Side-chain swaps in a nanobody against a DUF433 protein

The target is a DUF433 domain-containing protein from Candidatus Sulfopaludibacter sp. SbA4.

Target sequence: MIEMPTDPCIEIRNQGYYLAGSRISLDSVAYALKRGQTVEEILEDFPVIENRQRLEGAIAFIQAHPVEVDAYLAEQAERYEELRKQNPPSPELLERIRRYRESKGLKSA

Starting nanobody, numbered sequentially rather than by an antibody scheme: DVQLVESGGGLVQPGGSLRLSCAASESIASSYLMAWYRQGPGEQRELVAVILKDLSTSYADSVKGRFTISRDNAKNMVYLLMSNLRPEDTAVYYCNRGSKSPWGQGTQVTVSS

In silico complex, binder last:
């Protein structure tokens, strides 16, 4: 895994980086910044981020370490794809989900 | 294990250019990320540039606009083209697959008048 500098606004959990004291991943904030979102727009999209100062600290960290964050995001995307291949939903679970959705009419376009 | 051998370093004047090469002992076509790192005297190794399997790239701010990473999967080569070199770029340069391979000897780049 790409090693990143330590920062008080960021913590590592379950082989990923998160905003400290929050369930919001660093990935979510980094992708929001890549979409051009402002701090205000991020707070609107992730209202569980109650600490604006901590969000701003995470943003500063991302902006100070762009190559490390981009490498980390690529590594996380590869990990998700590998985990999906190794742990696909069981056929039985998929069938239960399909039947549930059909019974509730939840097959949306 | 993929063996990686760096080359192309040397002594160059400020403002000069160098192209570093990284030869891989096995195919790198399946590697989702190839990277260049550098380590200056008494410093920690720092990430400089990355290139993904889809050829998208990212650079440290200190080298952005001056360095270009590329990969040639057919030749199992990764390159770092360095332009407008500064004394602060003086370091041993290493390539790796996101630090997943053993580190090579690196190649010394020295920028001095």
């Amino acid at each position: 895994m790409i090693e990143m500098p330590t920062d008080p606004c960021i913590e590592i959990r379950n082989q990923g980086y998160y905003l400290a004291g929050s369930r919001i991943s660093l990935d979510s904030v980094a992708y929001a910044l890549k979409r051009g979102q402002t701090v205000e727009e991020i707070l609107e999209d992730f209202p569980v981020i109650e600490n604006r100062q901590r969000l701003e600290g995470a943003i500063a960290f991302i902006q100070a370490h762009p190559v490390e964050v981009d490498a980390y995001l690529a590594e996380q995307a590869e990990r998700y794809e590998e985990l999906r291949k190794q742990n696909p939903p069981s056929p039985e679970l998929l069938e239960r989900i399909r039947r549930y959705r059909e019974s509730k009419g939840l097959k949306s376009a | 294990d993929v063996q990686l051998v760096e080359s192309g370093g040397g002594l160059v004047q400020p403002g000069g250019s160098l192209r570093l090469s990284c030869a891989a002992s096995e195919s790198i076509a399946s590697s989702y990320l190839m990277a260049w790192y550098r380590q200056g005297p008494g410093e920690q190794r720092e990430l400089v540039a990355v290139i993904l399997k889809d050829l998208s790239t990212s650079y440290a701010d200190s080298v952005k606009g001056r360095f270009t990473i590329s990969r040639d999967n057919a030749k199992n080569m990764v390159y770092l083209l360095m332009s407008n070199l500064r004394p602060e770029d003086t370091a041993v340069y290493y390539c790796n697959r996101g630090s997943k391979s053993p580190w090579g000897q690196g190649t010394q780049v020295t920028v001095s008048s």

Every structure and binding effect described here is predicted by computation, not measured.

The first step, L52R in the binder's CDR2, greatly weakens predicted binding relative to the starting design. Leu52 rests against the target's Ala74, whereas the arginine variant cannot be placed reliably on the target. An alanine offers only a methyl group, which probably suits leucine better than a long, charged side chain. The starting design remains the template, meaning the best design so far, on which each step is made.

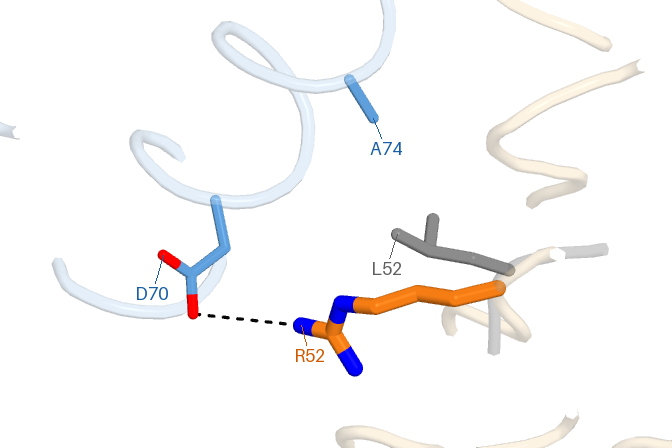
L52R near target Asp70 and Ala74, with the old side chain gray, the new one orange and the target's residues blue. Here and below, any dashes link polar atoms that lie close in one sampled model; a bond that most other predictions lack is treated as absent in the text.

In the G98Y variant, the modelled bond with the target is far weaker than in the template. Gly98, in CDR3, only grazes the target's Ile2, and with tyrosine no dependable complex emerges. The ring may not fit where there was no side chain, so the swap is dropped.

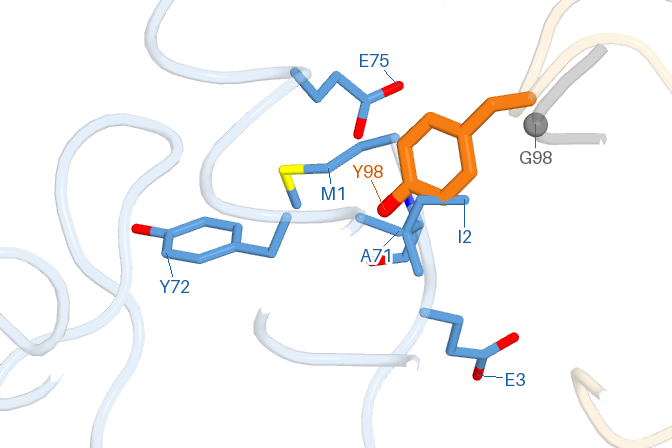
G98Y laid onto the template's pose, with target Met1, Ile2, Glu3, Ala71, Tyr72 and Glu75.

With V50I/S58M/Y59I, all in CDR2, the binder is expected to grip the target much worse. In the template, all three residues meet the target's Val67, Tyr59 only faintly, and Ser58 also hydrogen-bonds to the target's Asp70. Methionine cannot donate that bond, but the variant's placement is uncertain and no single swap can be blamed. The template stays.

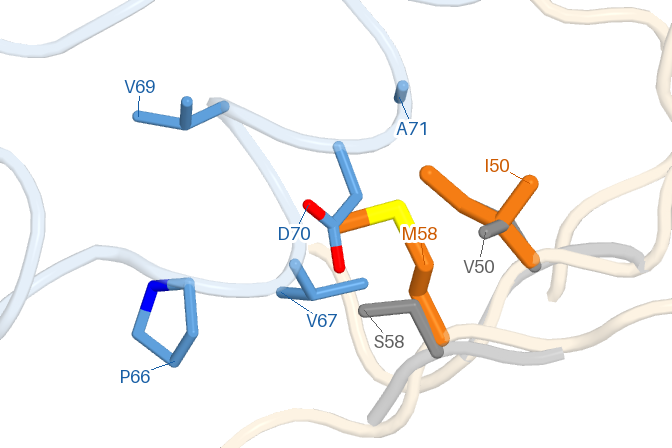
S58M and V50I laid onto the template's pose, around target Val67, Asp70 and Ala71.

Y32H/L33I/Y59F sharply weakens computed binding. In CDR1, Tyr32 lies against the target's Glu78, and Leu33 covers its Ala71 and Ala74. A smaller ring and a differently branched chain may fit this helix poorly, though without a trustworthy pose their effects cannot be separated from the loss of Tyr59's hydroxyl. None is kept.

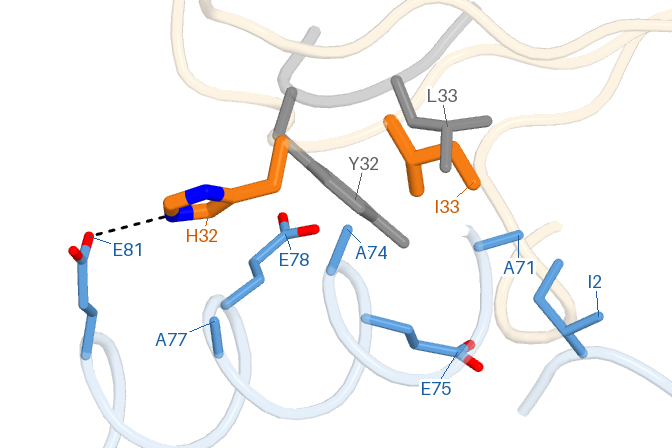
Y32H and L33I near target Ala71, Ala74, Glu75 and Glu78.

In the S99I variant, predicted binding is far weaker than in the template, which is retained. Ser99 in CDR3 merely brushes the target's Met1, and the isoleucine variant has no clear docking position. So faint a contact does not explain so large a loss.

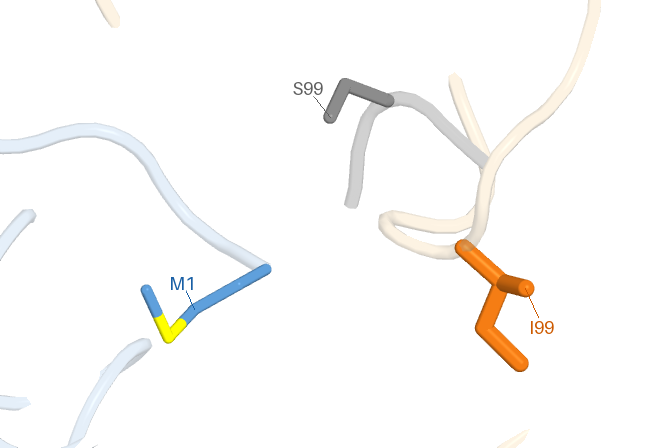
S99I laid onto the template's pose, beside target Met1.

With Y32L, the modelled binder grips much worse and finds no settled position. Leucine probably cannot reproduce the way the Tyr32 ring lies along the target's Glu78 in this template. Tyrosine stays.

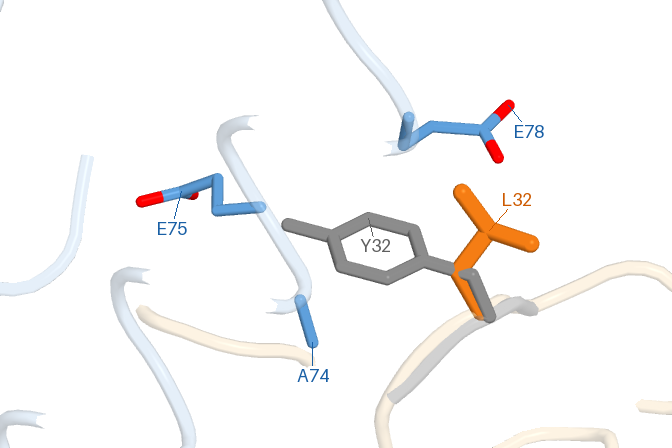
Y32L laid onto the template's pose, with target Ala74, Glu75 and Glu78.

G98P has essentially no effect on predicted binding. Proline turns glycine's glancing contact with the target's Ile2 into real packing, and the binder's Ser99 gains a hydrogen bond to the target's Glu75. The loop apparently accepts a compact ring, but the added contacts bring no clear benefit and the swap is not carried forward.

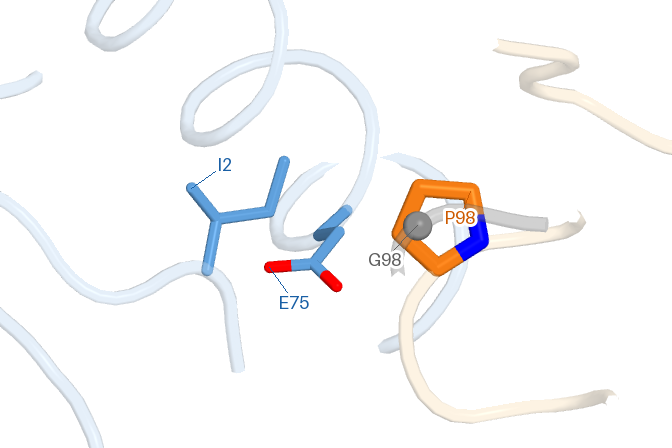
G98P with target Ile2 and Glu75.

In the S99D variant, the computed bond with the target is much weaker. Serine's light touch on the target's Met1 gives way to an unreliable complex. One plausible cause is repulsion between the new carboxylate and the glutamate-rich target surface. The template is unchanged.

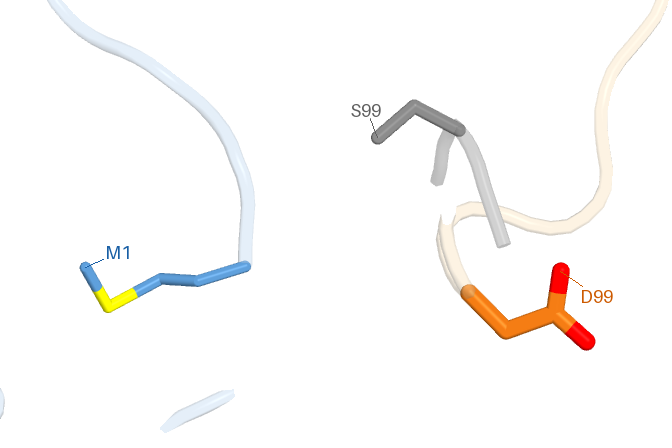
S99D laid onto the template's pose, beside target Met1.

With G98K, the binder is predicted to grip far worse, and no credible pose is found. A positive charge might seem suited to an acidic target, but lysine, like tyrosine, may be too large for glycine's place beside the target's Ile2. The swap is discarded.

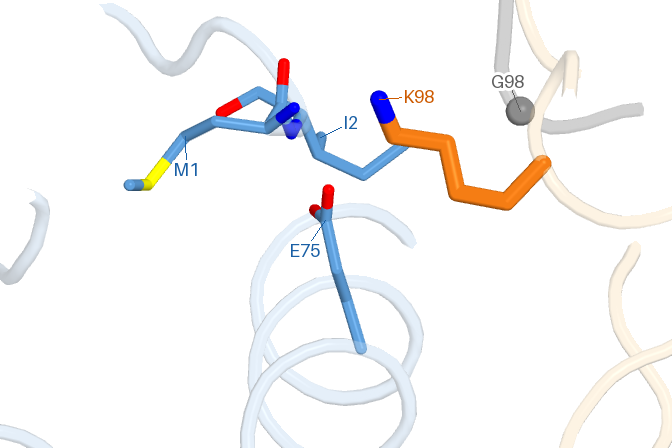
G98K with target Met1, Ile2 and Glu75.

Y32K/L52D/Y59F greatly weakens modelled binding and is also discarded. It removes the ring that meets the target's Glu78 and puts a charge where leucine covers the target's Ala74. Either could be costly, but the new contacts cannot be read with any confidence.

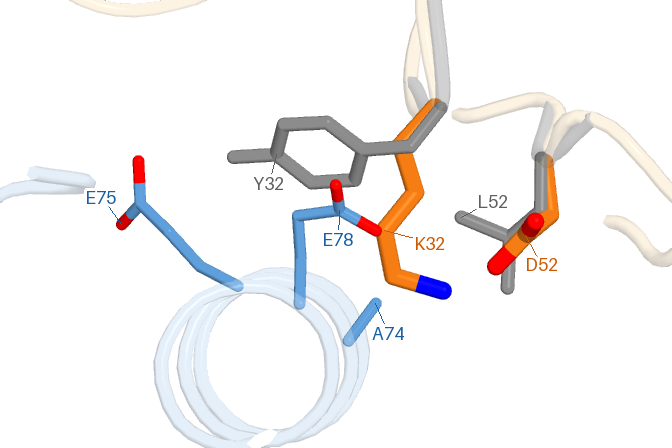
Y32K and L52D laid onto the template's pose, with target Ala74, Glu75 and Glu78.

In the Y32V/L52Y/S58N variant, the predicted bond is stronger than in the template. The binder shifts on the target. Val32 reaches the target's Ala74 as well as Glu78, while Tyr52 covers the target's Ala71 and Ala74 and hydrogen-bonds to the Ala71 backbone. Small alanines leave a helix backbone accessible, which may suit a flat ring tipped with a hydroxyl. Asn58 still meets the target's Val67 but lets go of Asp70.

Elsewhere, the binder's Leu33 gains packing against target Ile2 and Glu75, framework Tyr37 bonds to the backbone of target Glu3, and Val50 leaves target Val67. The credit belongs to the three swaps together, and this variant becomes the template.

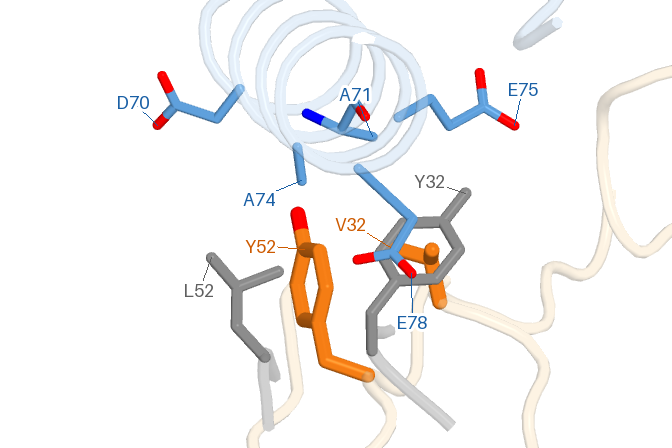
Y32V and L52Y with target Asp70, Ala71, Ala74, Glu75 and Glu78.

With K100R, the binder is expected to grip about the same. Lys100 in CDR3 has no steady partner in this template, and arginine only skims the target's Met1 and Gln15. Ser99 gains a backbone-to-backbone hydrogen bond with target Met1, to no evident advantage. Lysine stays.

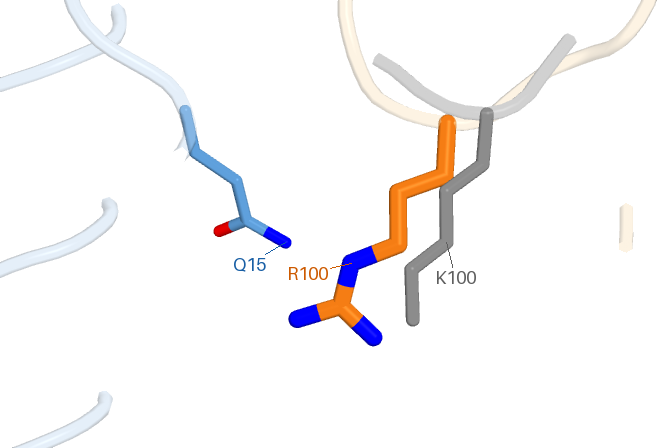
K100R beside target Gln15.

A35L/Y59L/G98K weakens predicted binding. Leu35 in CDR1 newly reaches the target's Ile2, Lys98 forms a salt bridge with its Glu78, and Leu59 remains as marginal at its Val67 as tyrosine is. The binder's Val50 picks up target Ala71, but Leu33 loses target Glu75 and Gln44 loses a hydrogen bond to target Thr6. The added bulk may disturb the fit more than the new contacts repay, and the template holds.

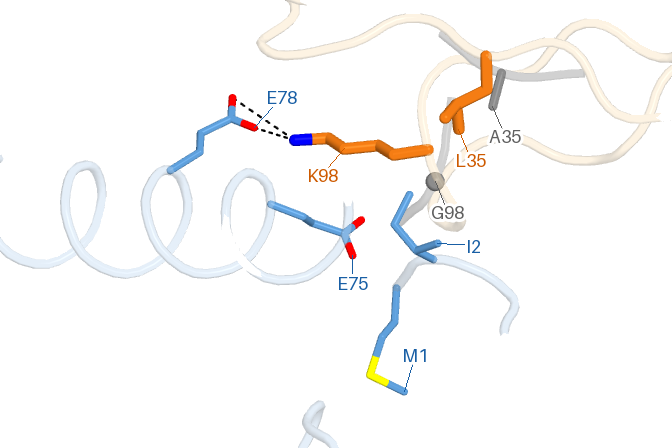
G98K and A35L with target Met1, Ile2, Glu75 and Glu78.

In the S99W variant, the computed bond with the target is stronger. Where serine hardly reaches the target's Met1 and Glu75, tryptophan lies across Glu75, Arg79 and Glu82, and its backbone hydrogen-bonds to Glu75. These charged residues have hydrocarbon stems, which probably make a good bed for the broad indole ring.

The binder also gains hydrogen bonds from the Val32 backbone to target Glu78 and from Trp103 to target Glu3, and Val50 meets target Ala71. Leu33 and Gln44 lose the same contacts as in the previous step, so those appear dispensable here. S99W joins the template.

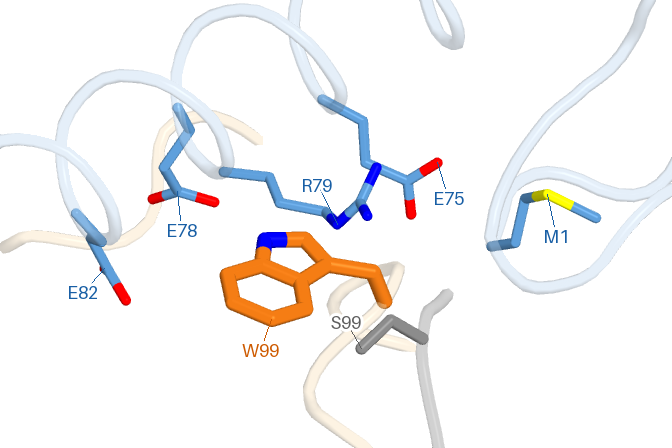
S99W with target Met1, Glu75, Glu78, Arg79 and Glu82.

With S30D/V32A/Y52F, the modelled grip is far worse. Phe52 still covers the target's Ala71 and Ala74 and adds Asp70, but has no hydroxyl for the backbone hydrogen bond. Ala32 keeps target Glu78 but loses Ala74, and Asp30, in CDR1, brings a negative charge to serine's slight contact with Glu78. Packing of Tyr37 on target Glu3 and of Val50 on target Ala71 also disappears. Any of these changes may contribute, and no swap is kept.

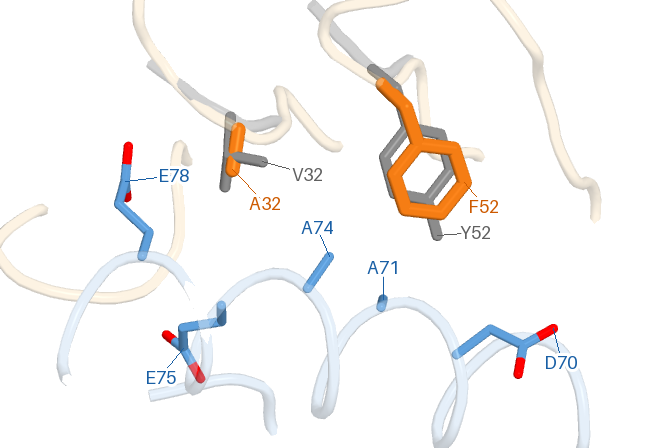
Y52F and V32A with target Asp70, Ala71, Ala74, Glu75 and Glu78.

V32R/W99F/K100H severely weakens predicted binding, leaving no reliable pose. It puts a long, charged chain at valine's seat by the target's Ala74 and Glu78, shrinks the ring at position 99, and removes Lys100, which in this template forms a salt bridge with the target's Glu82. Their separate costs are unknown, and the template stands.

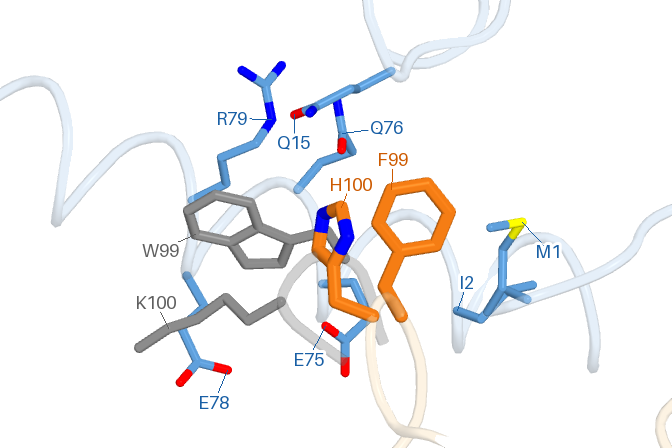
W99F and K100H near target Met1, Glu75, Glu78 and Arg79.

The best design overall is Y32V/L52Y/S58N/S99W. It is predicted to bind far better than the start, with moderate confidence in the modelled interface.

Final sequence: DVQLVESGGGLVQPGGSLRLSCAASESIASSVLMAWYRQGPGEQRELVAVIYKDLSTNYADSVKGRFTISRDNAKNMVYLLMSNLRPEDTAVYYCNRGWKSPWGQGTQVTVSS

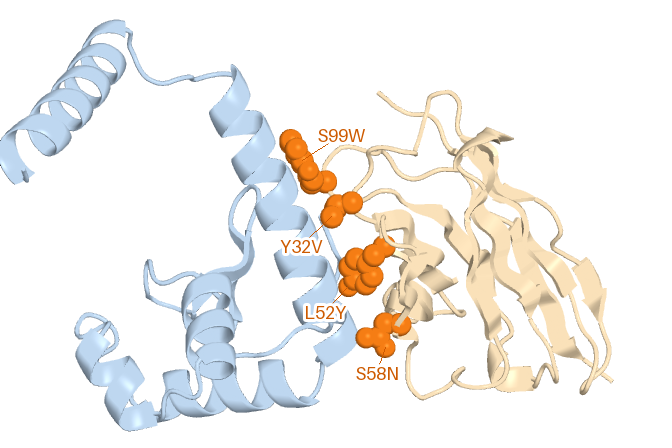
The final complex, with the target pale blue, the binder pale orange and the side chains that differ from the start as orange spheres.

The predictions favor a binder that covers the target's helix from Val67 to Glu82 while holding its N-terminal loop. Aliphatic side chains at binder positions 32, 33 and 50 meet the target's Ala71 and Ala74, alongside a tyrosine at 52 that both packs and bonds to the backbone. Val32, Tyr52 and Asn58 are supported only as a set. The best isolated evidence is for tryptophan at 99, a large aromatic spanning target Glu75, Arg79 and Glu82, with Lys100 supplying a positive partner for Glu82. Leu47 and Asn58 cover target Val67, and framework Tyr37, Arg45 and Trp103 hold target Glu3 through hydrogen bonds and a salt bridge.

The predictions disfavor charge at position 52, long or bulky side chains at 98, where glycine or proline serves, and, at least in the starting design, leucine at 32 and isoleucine or aspartate at 99. They also warn against adding positive residues merely because the target is acidic: close fit along the helix appears to matter more.